# Shaping a minibinder for NTF2-related export protein

The target is NTF2-related export protein from Parachela, possibly a single domain of it. The binding site spans one face of a helix near its N terminus, with neighboring loop and strand residues.

Target sequence: MADFRVQFEEIGGAFVQHFYNLFDNANAESRANNLIPLFLNEQCFQTYENSKASGVEAIRACLQKLSFQKIQRSITTVDCQPLSDGVLVGVMGMVKTDEDPVHSYSETFVLRATNNNFFITNHIFRMAIHNVG

Starting binder, 85 residues: GRRSFSSSSRLFLLRRDDSEALAERLLEEVRKLYRKYGGRIDPSLFRRILRRFRRLKKEGASPFELLIAYYQFREEFEEELRRRR

Backbone model:
Amino acid sequence: MADFRVQFEEIGGAFVQHFYNLFDNANAESRANNLIPLFLNEQCFQTYENSKASGVEAIRACLQKLSFQKIQRSITTVDCQPLSDGVLVGVMGMVKTDEDPVHSYSETFVLRATNNNFFITNHIFRMAIHNVG
Amino acid sequence: GRRSFSSSSRLFLLRRDDSEALAERLLEEVRKLYRKYGGRIDPSLFRRILRRFRRLKKEGASPFELLIAYYQFREEFEEELRRRR
Repeated sequence: MADFRVQFEEIGGAFVQHFYNLFDNANAESRANNLIPLFLNEQCFQTYENSKASGVEAIRACLQKLSFQKIQRSITTVDCQPLSDGVLVGVMGMVKTDEDPVHSYSETFVLRATNNNFFITNHIFRMAIHNVG
Repeated sequence: GRRSFSSSSRLFLLRRDDSEALAERLLEEVRKLYRKYGGRIDPSLFRRILRRFRRLKKEGASPFELLIAYYQFREEFEEELRRRR
């Protein structure tokens, strides 16, 4: 119907930019409120380092617990793949929070095309422990 | 290692030029649909999407928000075509 299977790279790339603008520019109180509308209600799962959450209220709680005050990000690559009902998005980059060292990270989103919109059903964030450069 | 100084890093994905180009491409796709099917759909559907794009541009909408608006229009458009014989 919509051509997301043809334009999945644009959708994924635009989504990553949108997500990070909301994530990186928010204060601790507003971050969860700004991001939660992007998640698919009861059908979403998040792994954020060692924290696992299911559903928007658990994800809200997880996002509210993020303790950093400043974040700087450099995206290395974004990879997108079409799915039958959405887009798989993989991000590799580097992130620095507060006065901590710069770390490489990997972040994954699965977006589902539903309700005439795209919503996150799966979200994984990991800092790389054995950074190769 | 080197640090990025941008809070929204220099994105390889989208630039300001890409966002403006995206809006123009989406508007052209809407115009193509109107030229092909305009006699068989309610013209108000076309007017609504044009008004919505104008509003989104004025509000500084992101490329993602523009794409969402286009998909919402596209679904309504496809549904209306199916309903008309």

Initially, the binder's fourth helix lies against target residues including E10, A14, F15, H18 and N116 through F118. Every structure and outcome here comes from prediction rather than measurement. Each design modifies the current lead, meaning the best binder so far, and is compared with it.

## 1. F12R

Does F12R compromise binding? It doesn't; it is predicted to strengthen it.

F12, in the binder's first helix, rests on target I75, whereas arginine finds no steady partner. The binder shifts, and its Y71 leaves target A2 and I11. These losses do not explain the improvement. F12R is carried forward.

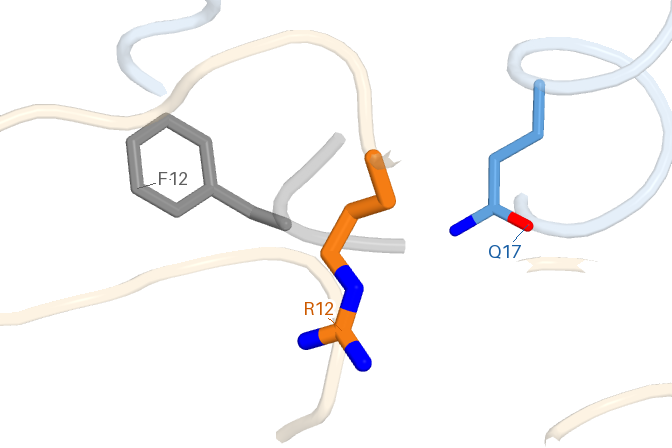
F12R near target Q17, with the old binder laid onto the new pose, the old side chain gray, the new one orange and the target residue blue. Each close-up shows one of several predicted models, with close polar atoms joined by dashes; the description keeps to bonds found in a majority of the models.

## 2. S8Y+S9W+S62H+Y71W

Which way does S8Y+S9W+S62H+Y71W shift affinity? Downward; predicted affinity drops sharply.

In the current lead, loop residue S62 hydrogen-bonds to target H18 and Y71 lies against target N116, while S8 and S9 have no lasting contacts. The new design cannot be placed reliably. All four side chains grow, so crowding is plausible, but no single substitution can be blamed.

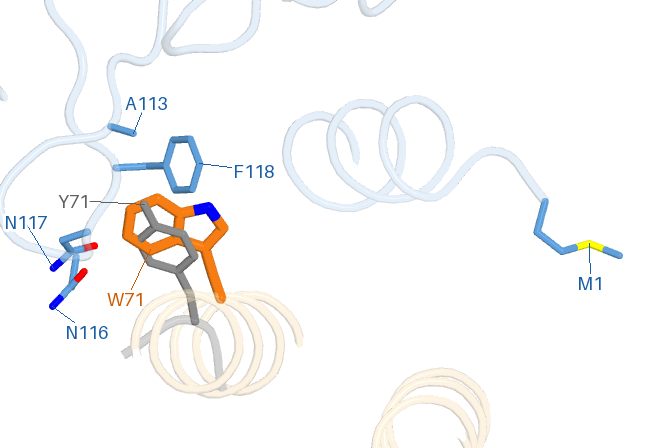
Y71W with target M1, A113, N116, N117 and F118.

## 3. R25Q

Suppose we swap in R25Q: is that an upgrade? No, it is a predicted downgrade.

R25, on the binder's second helix, forms a salt bridge with target E10. Neutral glutamine loses that contact, and as the binder moves, its S62, L67 and Y71 lose their packing against target H18, E10 and N116, respectively. The charge pair probably helps position the wider interface.

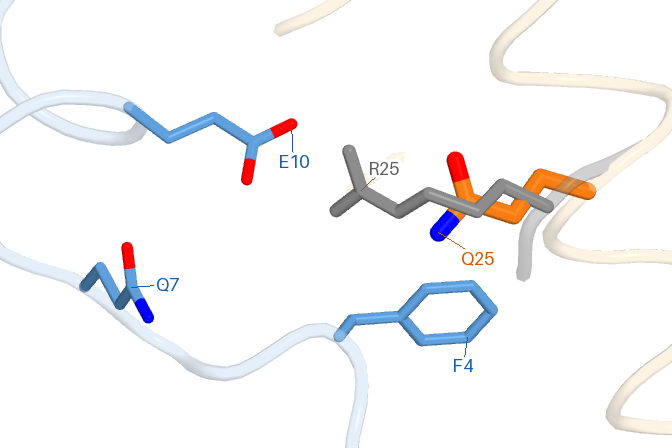
R25Q with target F4, Q7 and E10.

## 4. L11I

Is L11I bad news for binding? It is neither good nor bad, with predicted binding about the same.

L11, in the binder's first helix, only grazes target Q17. Isoleucine meets target V78 in a shifted pose, but this hydrophobic contact brings no evident advantage. The current lead keeps leucine.

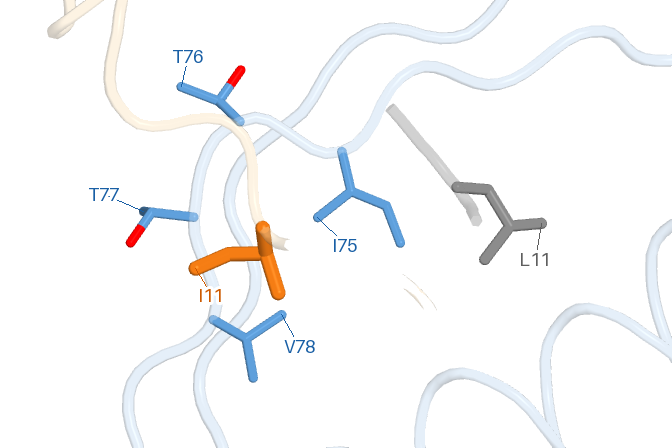
L11I with target I75 through V78, the old binder overlaid on the new pose.

## 5. R10E+L11Q+R12D+E65I

Does R10E+L11Q+R12D+E65I give better affinity than the current lead has? No, modelled affinity is poorer.

The binder shifts. Its position 10 loses a faint contact with target I75, position 11 brushes target R73 instead of Q17, and position 12 stays unengaged. Binder I65 lies against target H18, as glutamate did. Reversing two charges on the first helix may be costly, but these substitutions are not separated.

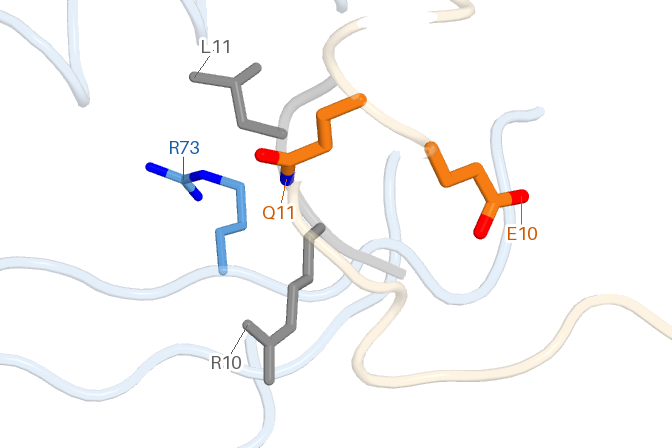
L11Q and R10E with target R73, the old binder overlaid on the new pose.

## 6. I68F

Does I68F compromise binding? Yes, predicted binding is severely compromised.

I68, on the binder's fourth helix, fits against target N117 and F118. With phenylalanine, no convincing bound arrangement emerges. Both side chains are hydrophobic, which suggests that the ring is too large or the wrong shape for this space.

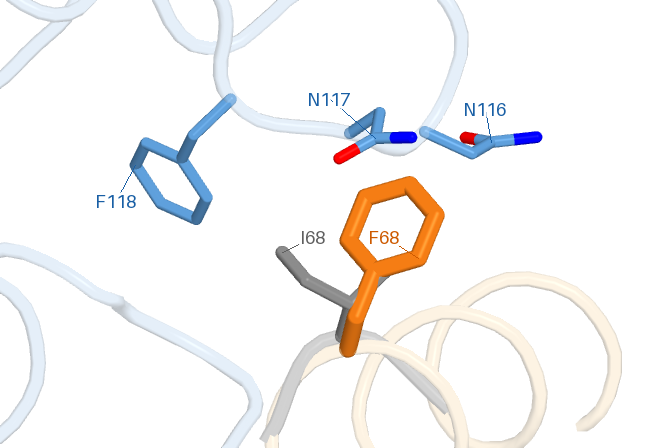
I68F with target N116, N117 and F118, the variant overlaid on the earlier pose.

## 7. R10L+R15S+L22Q+S62F

In which direction does R10L+R15S+L22Q+S62F move affinity? Steeply downward, according to the prediction.

Binder loop residues R15 and S62 hydrogen-bond to target N21 and H18 in the current lead, while R10 and L22 skim target I75 and E10. The variant has no dependable pose. Phenylalanine cannot replace serine's side-chain hydrogen bond, and serine lacks arginine's reach, so either may contribute, though neither is tested alone.

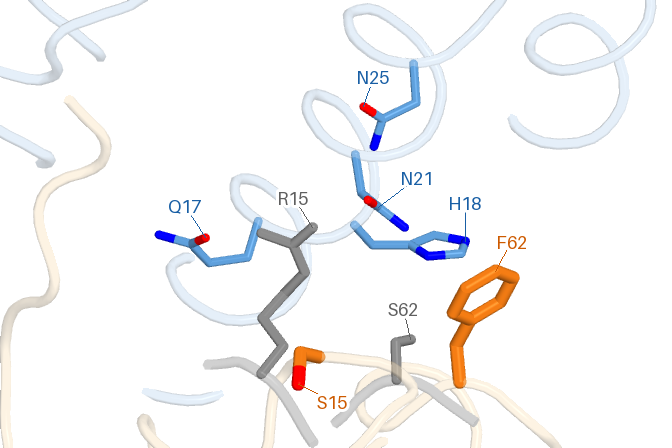
S62F and R15S with target Q17, H18, N21 and N25.

## 8. S9A

Would swapping in S9A be an upgrade? No, the computed result is more of a wash.

Neither serine nor alanine at this binder loop position holds onto the target. A shift lets binder L14 rest on target A14 and form a backbone hydrogen bond with target Q17, without a clear benefit. S9A is not retained.

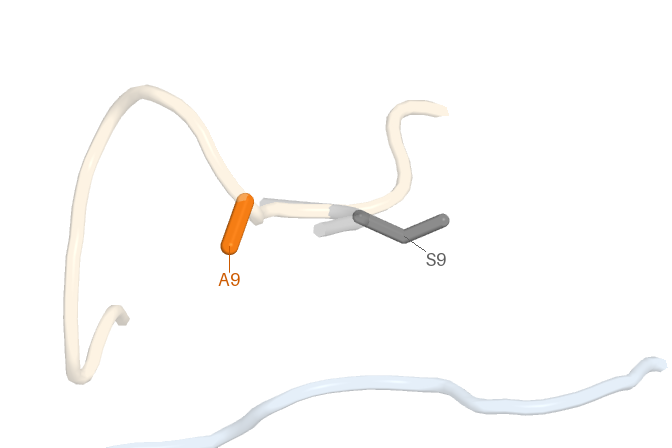
S9A, the old binder overlaid on the new pose, with no target residue near enough to draw.

## 9. E65N+Y70G+Y71K+E75K

Is E65N+Y70G+Y71K+E75K bad news for the binder? Yes, very bad news for predicted binding.

All four positions lie on the binder's fourth helix, where E65 meets target H18, Y71 and E75 meet target N116, and Y70 has no regular target partner. The variant's placement is uncertain. Glycine may destabilize the helix and the added positive charge may suit it poorly, but the individual effects are unknown.

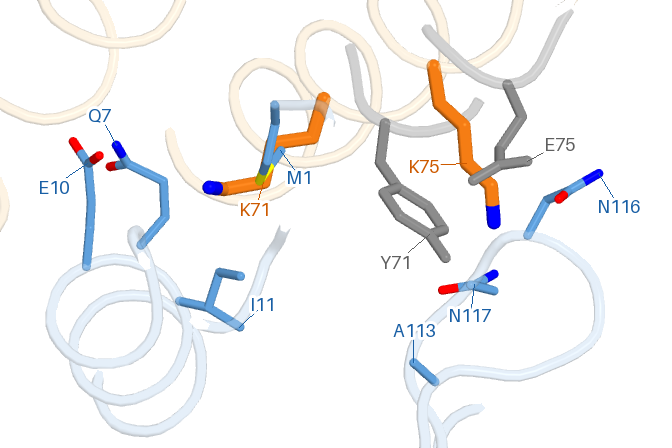
Y71K and E75K with target residues including M1, Q7, I11 and N116, the variant overlaid on the earlier pose.

## 10. S4V+R15S+F64M+Y71F

Does S4V+R15S+F64M+Y71F beat the current lead's affinity? No, expected affinity is far poorer.

Beforehand, binder F64 nestles against target A14, F15 and H18. Binder S4 grazes target T76, R15 hydrogen-bonds to target N21, and Y71 touches target N116. Afterward, no reliable complex is found. Replacing the flat ring of F64 with flexible methionine is one plausible cause among the four substitutions.

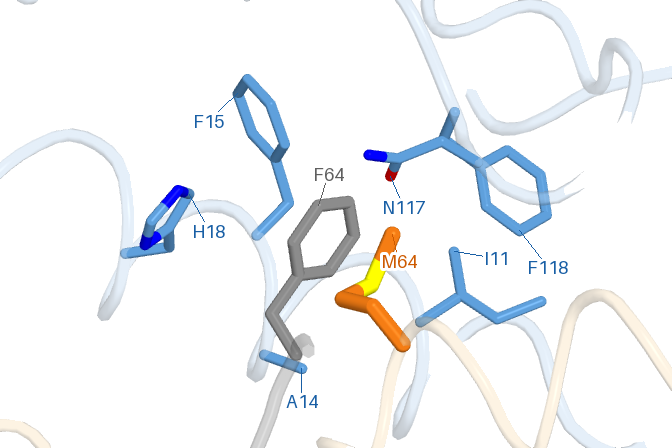
F64M with target I11, A14, F15, H18, N117 and F118.

## 11. R15Y

Is binding compromised by R15Y? No, predicted binding is intact and about the same.

This binder loop position gives up its hydrogen bond to target N21 and leans on target E10 instead. The binder shifts, bringing its Y71 against target I11. The gains may simply offset the loss, and the current lead keeps arginine.

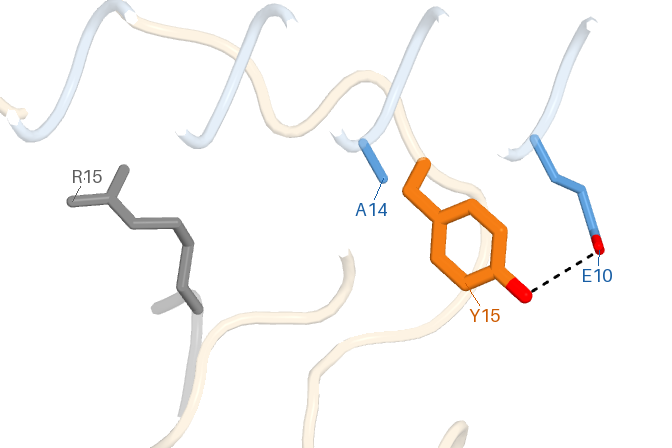
R15Y with target E10 and A14, the old binder overlaid on the new pose.

## 12. R10F

Which way does R10F push affinity? Downward; computed affinity falls.

On the binder's first helix, arginine's glancing contact with target I75 becomes an equally faint one with target G13. In the shifted pose, binder Y71 trades target N116 for I11. The new ring appears to find too little target surface to make its hydrophobicity useful.

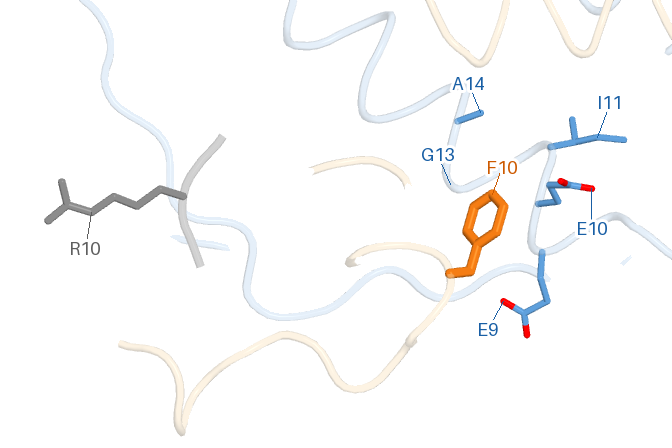
R10F with target E9, E10, I11, G13 and A14, the old binder overlaid on the new pose.

## 13. S8P+L11R+I68V+E75S

Suppose we introduce S8P+L11R+I68V+E75S: is that an upgrade? Yes, it is a predicted upgrade.

The binder's smaller V68 keeps target N117 but lets go of F118. Its P8 stays unengaged, R11 loses leucine's light touch on target Q17, and S75 loses glutamate's contact with target N116. With a change of pose, binder S62 and Y71 also stop packing against target H18 and N116.

Shorter side chains might let the fourth helix settle better, but the contacts neither explain the gain nor single out a substitution. All four are carried forward.

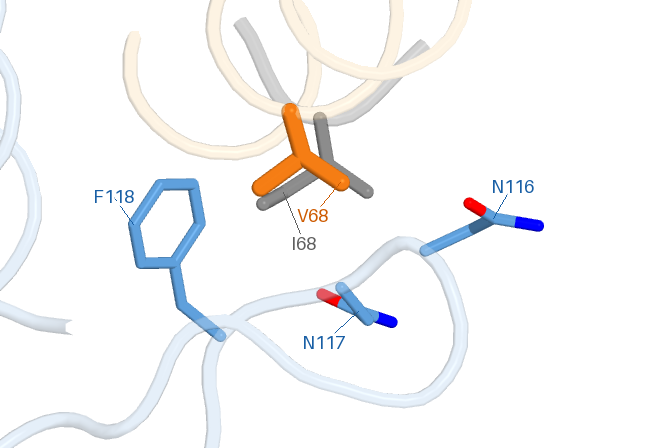
I68V with target N116, N117 and F118.

## 14. F64S

Does F64S spell bad news for binding? Yes, modelled binding is far worse.

In the current lead, F64 reaches from the fourth helix to target A14, F15, H18 and F118. With serine, the binder has no trustworthy placement. A small polar side chain cannot cover this largely aromatic patch, suggesting that the ring acts as an anchor.

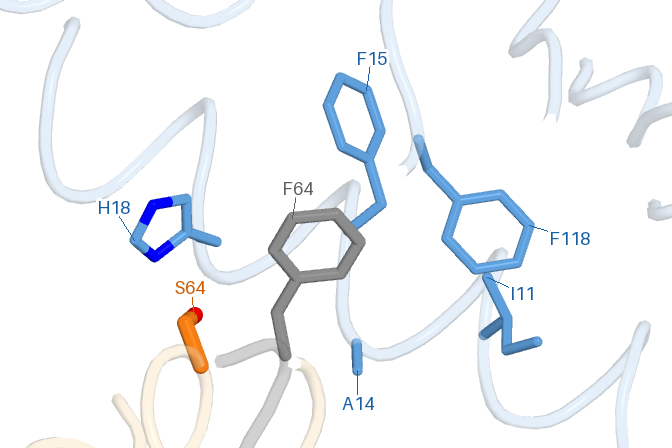
F64S with target I11, A14, F15, H18 and F118, the variant overlaid on the earlier pose.

## 15. L22Y

Does L22Y offer better affinity than the current lead? No, predicted affinity is poorer.

L22, on the binder's second helix, scarcely reaches target E10. Tyrosine presses against that glutamate and hydrogen-bonds to it, while a shift brings binder L67 onto target I11. These added contacts leave the decline unexplained, though tyrosine might disturb the salt bridge between binder R25 and the same glutamate.

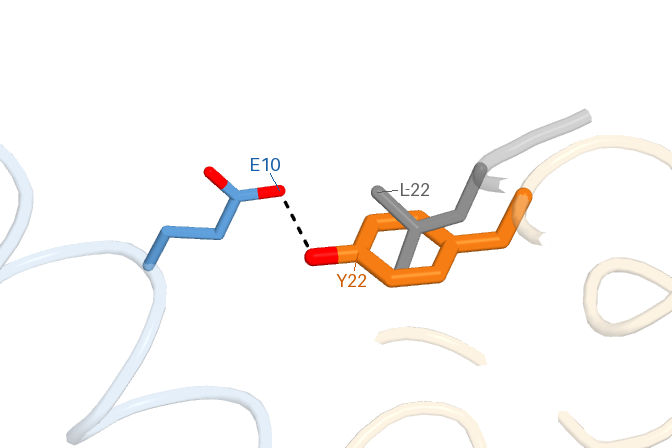
L22Y with target E10.

## 16. S62D

In which direction does S62D shift affinity? Upward; predicted affinity rises.

In the binder loop before the fourth helix, aspartate preserves serine's hydrogen bond to target H18 and adds packing against it. The pose adjusts, and binder S75 meets target M1. A negatively charged carboxylate may be a better partner for this histidine than a hydroxyl is. S62D is carried forward.

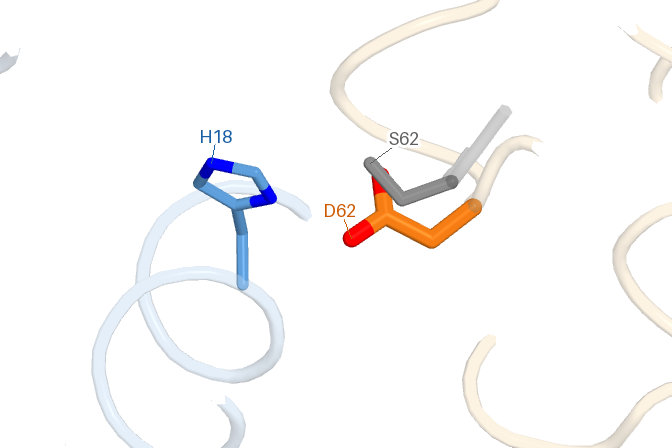
S62D with target H18.

## The resulting binder

Design 16 is the best overall, carrying S8P+L11R+F12R+S62D+I68V+E75S. It is predicted to bind far better than the starting binder, and its interface is modelled with confidence.

Final sequence: GRRSFSSPSRRRLLRRDDSEALAERLLEEVRKLYRKYGGRIDPSLFRRILRRFRRLKKEGADPFELLVAYYQFRSEFEEELRRRR

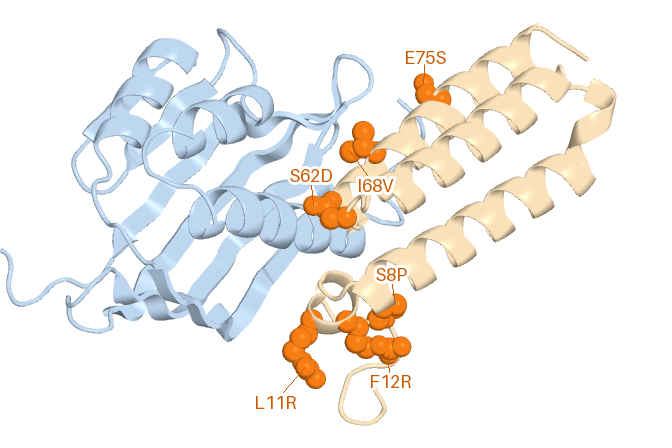
The final complex, with the target pale blue, the binder pale orange and side chains that differ from the start as orange spheres.

## What this target wants from a binder

The predictions favor an interface built on the binder's fourth helix, with phenylalanine at 64 covering target A14, F15, H18 and F118. They also favor two charged supports: arginine at binder position 25 for target E10, and aspartate at 62 for target H18. At binder position 68, they prefer isoleucine or valine to phenylalanine, although valine's own contribution is not isolated. Arginine is favored over phenylalanine at 12, for reasons the contacts do not reveal.

The rest of the fourth helix completes the modelled interface. E65 meets target H18, L67 meets target E10, and Y71 covers target F4, Q7 and I11. Binder Q72 hydrogen-bonds to the backbone of target N116, while binder R74, S75 and E78 lie against the target's M1–A2 end. None of these is substituted alone, so their side-chain needs are less certain.

The predictions argue against a small polar residue at binder position 64, a bulky ring at 68, losing the charge at 25, phenylalanine at 10 and tyrosine at 22. Extra contacts alone do not promise better predicted binding, so each substitution is best judged by its effect on the whole complex.